Substitutions in a nanobody designed against a DUF6985 domain-containing protein

The target is a DUF6985 domain-containing protein from Bacteroidota.

Target sequence: MEIESKIVGRLKPSEFDADFYTSEPFEIPYFDNIKMKIGFVEAKHGPYLEQADKTLRAFLSLNAVNRIQDSERVYKYYHETLKHGYTKPLTVKTSSEIWNHVSPGEIIIDWNEHGEFYLCVSCGCDWEEEHGLQLVFKDGETLTRASGHDGHYTD

Starting nanobody sequence: EVQLLESGGGEVQPGGSLRLSCAASGFPVSSYIMSWYRQAPGKQREWVSTIFPDGGTYYAESVKGRFTISRDNAKNTLYLQMSSLRAEDTAVYYCAKANREASPFAPPSISWGQGTLVTVKP

Folding the sequences together gives this model.
Amino acid sequence: MEIESKIVGRLKPSEFDADFYTSEPFEIPYFDNIKMKIGFVEAKHGPYLEQADKTLRAFLSLNAVNRIQDSERVYKYYHETLKHGYTKPLTVKTSSEIWNHVSPGEIIIDWNEHGEFYLCVSCGCDWEEEHGLQLVFKDGETLTRASGHDGHYTD
Amino acid sequence: EVQLLESGGGEVQPGGSLRLSCAASGFPVSSYIMSWYRQAPGKQREWVSTIFPDGGTYYAESVKGRFTISRDNAKNTLYLQMSSLRAEDTAVYYCAKANREASPFAPPSISWGQGTLVTVKP
């Protein structure tokens, strides 16, 4: 079945999950226009795709200025991780330098039973190899959570 | 406890109309994505229509202009008004509540009613 996002074009089903569709790599202004794949978790279901495209459009309007403004939330996760175990200390002079230790990976657009949408970026990071860094953007427009991959988009 | 009870199915002539109801308990229909699905003999269950908490409504192409989803929040009831019925609309119709926490690890699920049979005579 051919499925197409109005934002990123034709989508392909995942090799491991036929309900999960992905884009070709697409430029992401939030991360200085590096190309990242975007996952659409229920592209075949009802109105999901139209709403997911709205979420994606909002995220694509964010850029490096927004990322720098979001630094404190990511730094807070790093700092909290230091309190709880054997976290590798980093040498950073400002909270914005935390981004030098983040490796963006994949984007997933998800939703819940109340019709709320979240854009989630899975990242590697230098301070937490096992659980990494999950960035969650409510409606694609506001970073509302920075955490390890702990199975939650909200607290 | 979530409960969904469909009613209003029956036999109808081509071109006729029926109104399906889904009485819900255990949750407010106004706060959740609510849908109708149907399953015809020998076919996979297919999506028919959805209503969002904000009131937005969506329809499968095969039923647009003929079916209307609505709800009565005071009665906690979901409706599907069907008109201009055709033989291919013959199916068991199911009320559905999404159970989906937005989470990379939690699988989605759907709470289904028992279904109500709609038969459009040839």
């Amino acid at each position: 079945m051919e499925i197409e996002s109005k934002i990123v074009g034709r989508l392909k089903p995942s090799e491991f999950d036929a309900d999960f569709y992905t884009s070709e790599p697409f430029e992401i202004p939030y991360f200085d226009n590096i190309k990242m794949k975007i996952g659409f978790v229920e592209a075949k279901h009802g109105p999901y795709l139209e709403q997911a495209d709205k979420t994606l459009r909002a995220f694509l309007s964010l850029n490096a200025v927004n990322r720098i403004q979001d630094s404190e939330r990511v730094y807070k996760y790093y700092h909290e991780t230091l309190k709880h175990g054997y976290t590798k200390p980093l040498t950073v002079k400002t909270s914005s330098e935390i981004w030098n230790h983040v490796s963006p990976g994949e984007i997933i657009i998800d939703w819940n039973e109340h019709g709320e949408f979240y854009l989630c970026v899975s990242c590697g990071c230098d301070w937490e190899e096992e659980h990494g860094l999950q960035l969650v953007f409510k409606d694609g427009e506001t970073l509302t959570r920075a955490s390890g991959h702990d199975g939650h988009y909200t607290d | 406890e979530v409960q969904l009870l469909e009613s209003g199915g029956g036999e109808v002539q081509p071109g006729g109309s029926l109104r399906l109801s889904c009485a819900a308990s255990g949750f407010p229909v106004s706060s959740y994505i609510m849908s109708w699905y149907r399953q015809a003999p020998g076919k996979q269950r297919e999506w028919v229509s959805t209503i969002f908490p904000d009131g937005g409504t969506y329809y499968a192409e095969s039923v647009k202009g003929r079916f209307t989803i609505s709800r009565d929040n005071a009665k906690n009831t979901l409706y599907l008004q069907m008109s201009s019925l055709r033989a291919e609309d013959t199916a068991v119709y199911y009320c559905a509540k999404a159970n989906r926490e937005a989470s990379p690890f939690a699988p989605p699920s759907i709470s289904w009613g028992q279904g109500t049979l709609v038969t459009v005579k040839p």

All structures and binding outcomes described here are computed predictions, and none rests on an experiment.

For the I33Q candidate, we expect binding to be far weaker than that of the starting nanobody, the initial template. Ile33 in CDR1 rests against target Trp111, Glu113 and Gly115 and shares a main-chain hydrogen bond with Glu113. With glutamine, no reliable complex is predicted. A polar amide presumably suits the Trp111 ring less well than a branched hydrocarbon does, and Ile33 is kept.

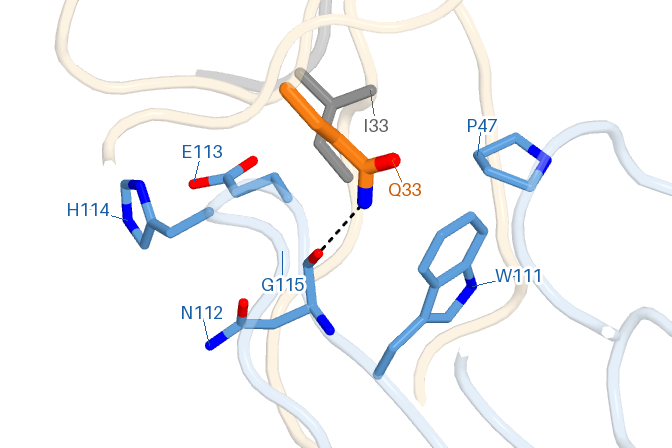
I33Q beside target Pro47 and Trp111 through Gly115, with the old side chain gray, the new one orange and target residues blue. Here and below, any dashes link polar atoms that lie close in one sampled model; the text follows the consensus of the predictions, so the two can differ.

T50V+Y58R probably impairs binding. In the template, both CDR2 residues lie against target Pro47, and Tyr58 also hydrogen-bonds to target Gln51. The candidate cannot be placed on the target with confidence. Disturbed packing around the proline is a plausible cause, but the two substitutions cannot be separated, and neither is retained.

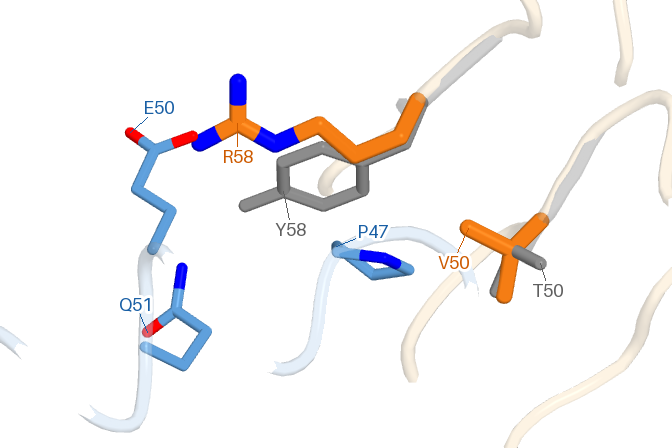
T50V+Y58R laid onto the template's pose, with target Pro47, Glu50 and Gln51.

The predicted effect of F52W+F105K on binding is strongly detrimental. Phe52 in CDR2 sits among target Pro47, Trp111 and Gly115, while Phe105 in CDR3 meets target Gly151. The candidate has no dependable binding mode and is dropped. The larger indole may crowd the first site, the charged lysine may suit the second poorly, or both.

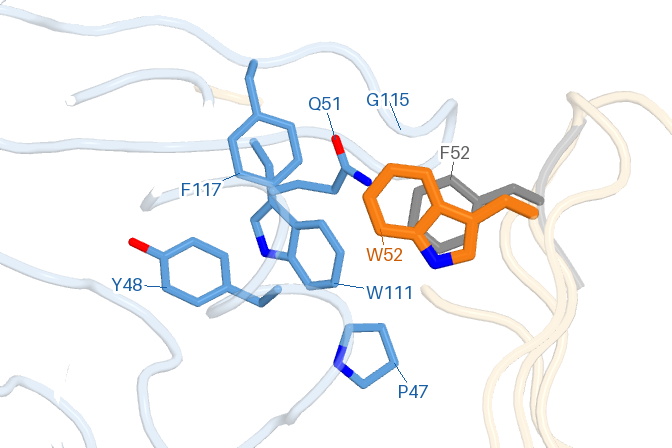
F52W with target Pro47, Tyr48, Gln51, Trp111, Gly115 and Phe117.

We rate E101D as about neutral for predicted binding. Glu101 in CDR3 only grazes target Asn112, and aspartate makes similarly marginal contact with target Trp111 and Asn112. Shortening an acidic side chain at the edge of the interface appears to matter little, and the template keeps Glu101.

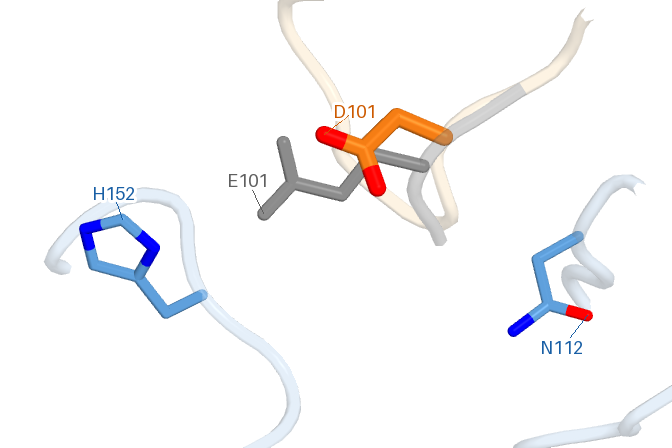
E101D with target Asn112 and His152.

The R100N candidate should, by prediction, bind less tightly than the template. Arg100 in CDR3 forms salt bridges with target Glu42 and Asp110, lies along target Trp111 through Glu113, and hydrogen-bonds to Trp111 and Glu113. Asparagine gives no convincing complex and is not adopted. Being short and neutral, it probably cannot replace a long cation between two carboxylates.

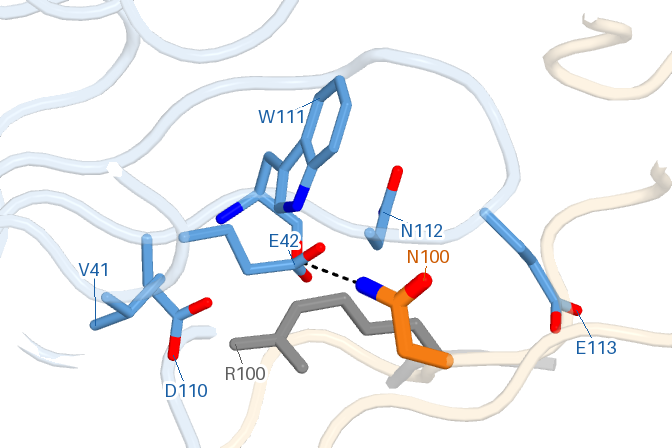
R100N with target Val41, Glu42 and Asp110 through Glu113.

A98F, when placed in the template, shifts predicted binding favorably. Ala98 in CDR3 contacts only target Glu113, whereas phenylalanine also reaches target Trp111. The added aromatic packing seems to outweigh the loss of packing between binder Arg100 and target Glu113. This candidate becomes the template.

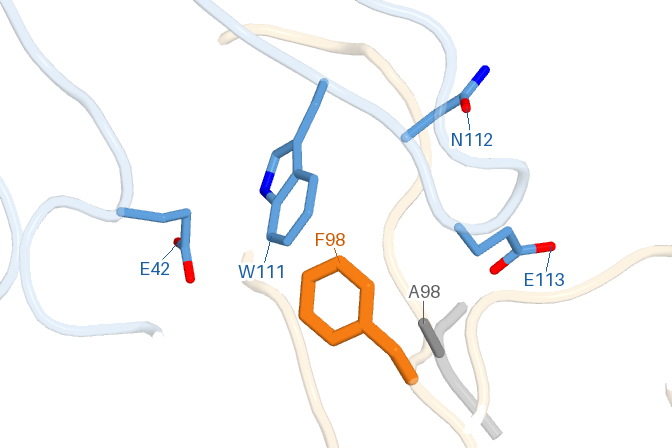
A98F with target Glu42, Trp111, Asn112 and Glu113.

For S31T+P108R, we expect stronger binding than the template's. In CDR1, Thr31 keeps the hydrogen bond that the Ser31 backbone makes to target His114. In CDR3, Pro108 scarcely reaches target Glu42, while arginine lies against it and forms salt bridges with both Glu42 and target Asp17. Binder Phe98 and Pro104 also gain contacts with target Asn112 and His152, respectively. The new charge pairs are a plausible explanation, although this candidate alone cannot apportion the gain. Both substitutions are carried forward.

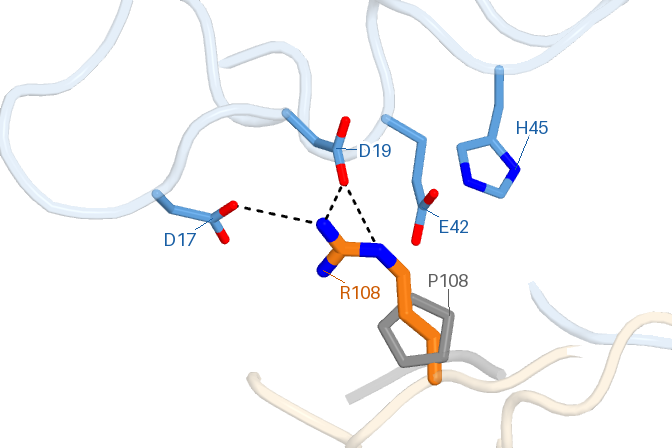
P108R with target Asp17, Asp19, Glu42 and His45.

R108P is predicted to impair binding. Restoring proline while keeping Thr31 removes the salt bridges to target Asp17 and Glu42. Binder Tyr58, Phe98 and Pro104 lose their packing against target Gln51, Asn112 and His152, respectively, although binder Ala102 gains contact with target Tyr153. Because only position 108 changes, the result suggests that arginine contributes to the preceding gain. The template retains Arg108.

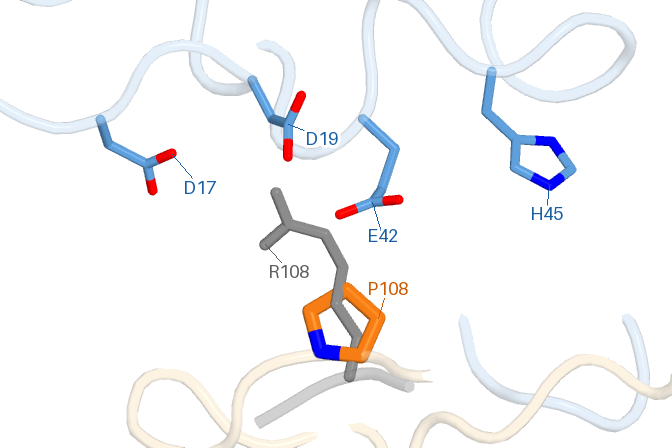
R108P with target Asp17, Asp19, Glu42 and His45.

The computed effect of P53A on binding is detrimental. The Pro53 ring in CDR2 rests on target His114, which alanine hardly reaches, and binder Tyr58 also loses its packing against target Gln51. Proline may supply both a contact surface and a backbone restraint that positions the loop. It stays in the template.

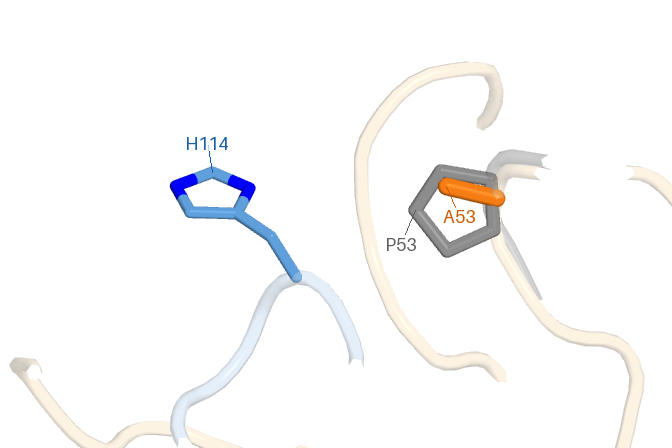
P53A with target His114.

We count P53L as a loss for predicted binding, and it too is set aside. Leucine preserves the contact with target His114, but the neighboring binder residue Phe52 no longer lies against target Trp111. Since a smaller and a larger side chain each disturb another CDR2 contact, the value of Pro53 probably lies partly in shaping the loop.

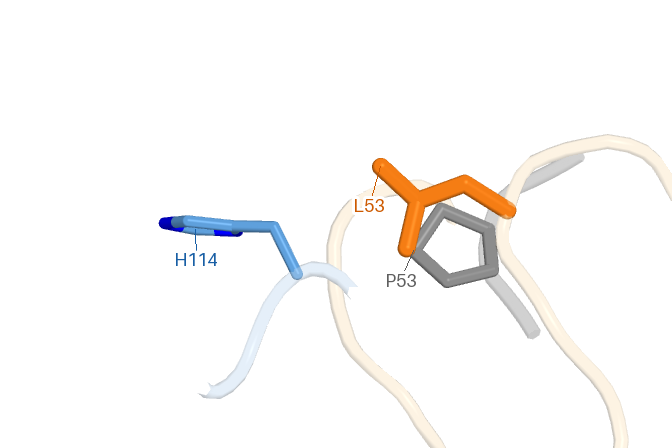
P53L with target His114.

The F52T candidate is expected to bind less tightly than the template. Here Phe52 spans target Pro47, Gln51, Trp111 and Gly115, whereas threonine only brushes Gln51. The hydrogen bond from binder Tyr58 to Gln51 also disappears. A small polar side chain apparently cannot cover this largely nonpolar patch, and Phe52 remains.

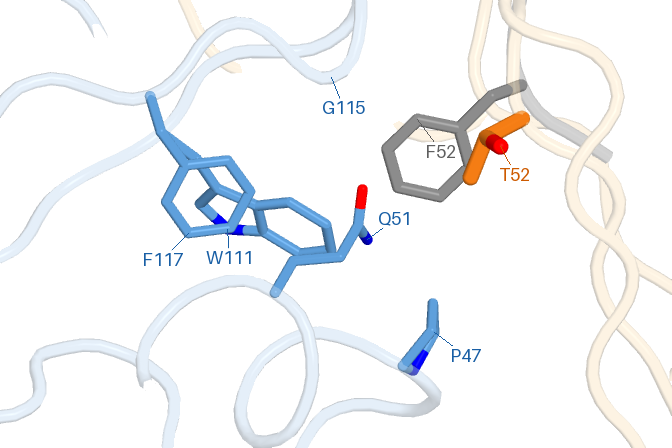
F52T with target Pro47, Gln51, Trp111, Gly115 and Phe117.

Y32G, introduced into the template, shifts predicted binding sharply for the worse. Tyr32 in CDR1 lies against target Glu113 and His114, and glycine retains only a faint contact with Glu113. Removing the ring takes away packing surface, and the added flexibility may also loosen the backbone beside binder Ile33. Tyr32 is kept.

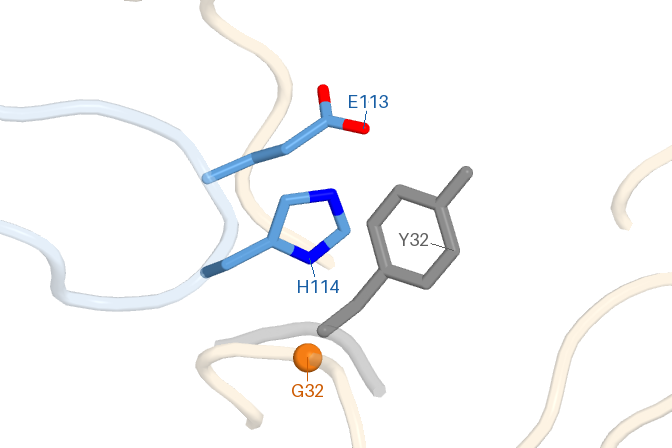
Y32G with target Glu113 and His114.

For the A102Y candidate, we expect weaker binding than the template's. Ala102 in CDR3 contacts target Asn112 and Tyr118. Tyrosine keeps both contacts and adds hydrogen bonds to target Asn112 and Glu116, while binder Pro104 loses contact with target His152. These changes do not clearly explain the result, though the bulky ring may displace the adjoining loop. Alanine is retained.

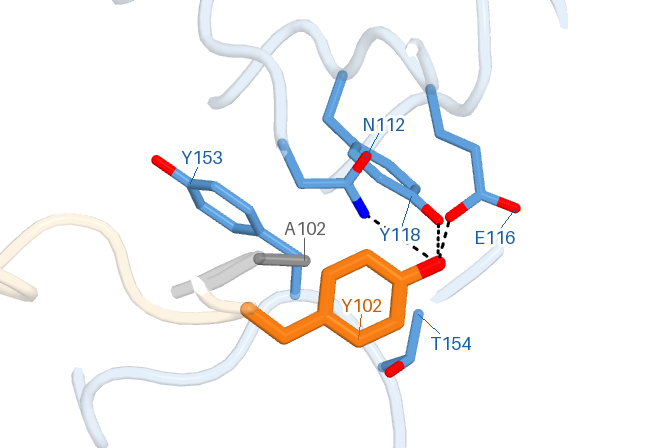
A102Y with target Asn112, Glu116, Tyr118, Tyr153 and Thr154.

R100K is predicted to improve binding. Lysine keeps the salt bridge to target Asp110, the packing along target Trp111 and Asn112, and the backbone hydrogen bonds to target Glu113. It gives up arginine's hydrogen bond to the Trp111 backbone and adds nothing new, so the contacts do not account for the gain. The slimmer cation may simply fit more easily. Lys100 enters the template.

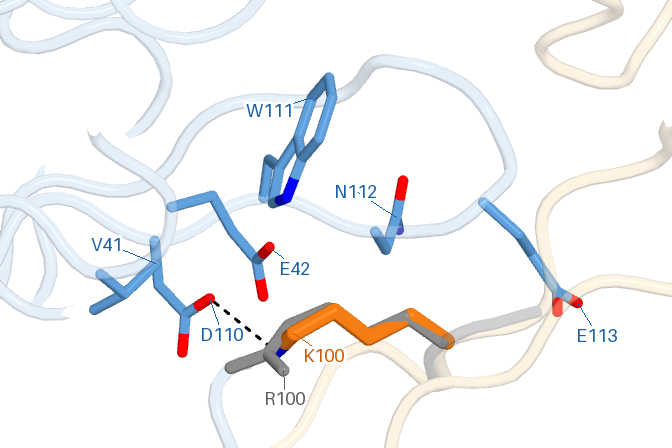
R100K with target Val41, Glu42 and Asp110 through Glu113.

The modelled effect of K100Y+S103N on binding is severely detrimental. Tyr100 keeps the backbone hydrogen bonds to target Glu113 and touches target Glu42, Trp111 and Asn112, but the salt bridge to target Asp110 is gone. Further along CDR3, serine and asparagine at position 103 both make only glancing contacts. Binder Phe98 loses its packing against target Asn112 and Glu113, as does binder Pro104 against target His152. A penalty for losing the positive charge would agree with R100N, but S103N may also contribute. Neither substitution is kept.

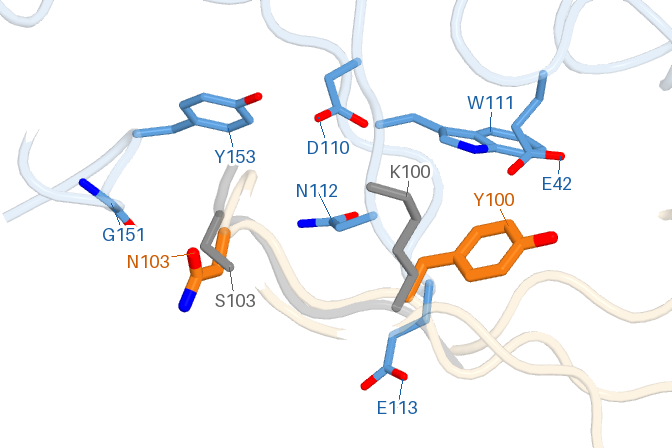
K100Y+S103N with target Glu42, Asp110 through Glu113, Gly151 and Tyr153.

We rate R108P, now made in the Lys100 template, as a gain for predicted binding. Arg108 here forms salt bridges with target Asp19 and Glu42. Proline gives up both but sits against Glu42, which it only skims in the Arg100 background. The two templates that receive R108P differ only at position 100, so the preference at 108 appears to depend on that residue. With Pro108, Lys100 pairs with target Glu42 as well as Asp110, perhaps making a second cation unnecessary. This is at most a partial explanation, since Arg100 also bridges both acids in the starting nanobody. Pro108 is carried forward.

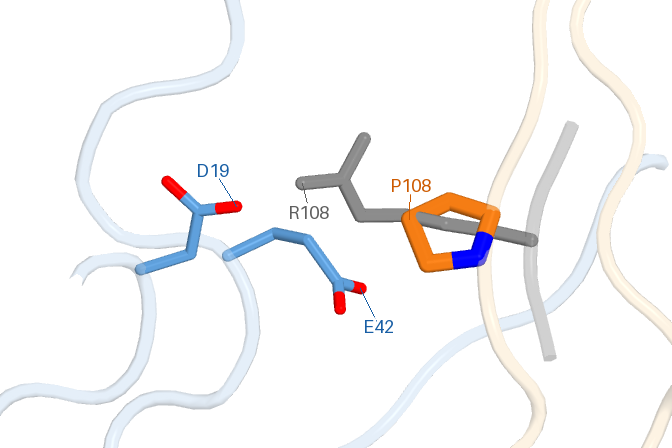
R108P with target Asp19 and Glu42.

The best design of the series carries S31T+A98F+R100K relative to the start. Its interface is modelled with confidence, and its predicted binding is far better than that of the starting nanobody.

Final nanobody sequence: EVQLLESGGGEVQPGGSLRLSCAASGFPVSTYIMSWYRQAPGKQREWVSTIFPDGGTYYAESVKGRFTISRDNAKNTLYLQMSSLRAEDTAVYYCAKFNKEASPFAPPSISWGQGTLVTVKP

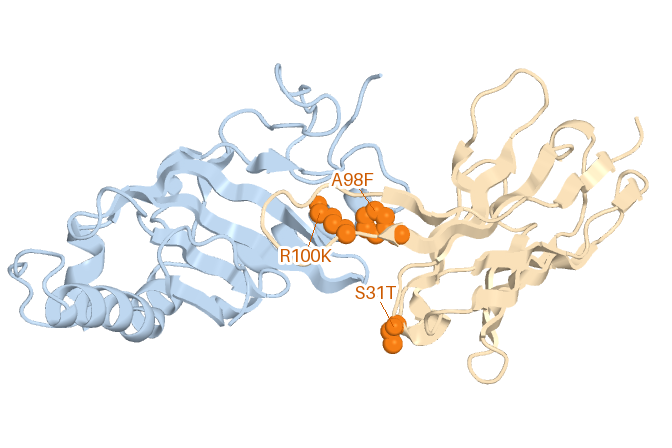
The whole final complex, with the target pale blue, the binder pale orange and the side chains that differ from the start as orange spheres.

Taken together, the predictions favor a binder that surrounds the target segment from Asp110 to Gly115 with close packing and backbone hydrogen bonds. Target Trp111 is best served by nonpolar side chains, here binder Ile33, Phe52 and Phe98. Binder Tyr32 and Pro53 cover target His114, while the binder backbone at positions 31, 33 and 100 hydrogen-bonds to target His114 or Glu113. Binder Trp47, Thr50 and Tyr58 gather around target Pro47. Binder Pro104 lies on target Gly151 through Tyr153, and binder Phe105 meets target Phe20 and Ile108, although none of these five binder positions is varied alone.

For the acidic patch at target Glu42 and Asp110, the predictions favor a long, positively charged side chain at binder position 100, with Lys100 and Pro108 the best pairing examined. Arginine at 108 is favored only alongside Arg100, so the two positions are best chosen together. The predictions disfavor glycine at 32, a polar amide at 33, a small polar residue at 52, replacement of Pro53, a neutral residue at 100 and a bulky ring at 102, even one that adds hydrogen bonds.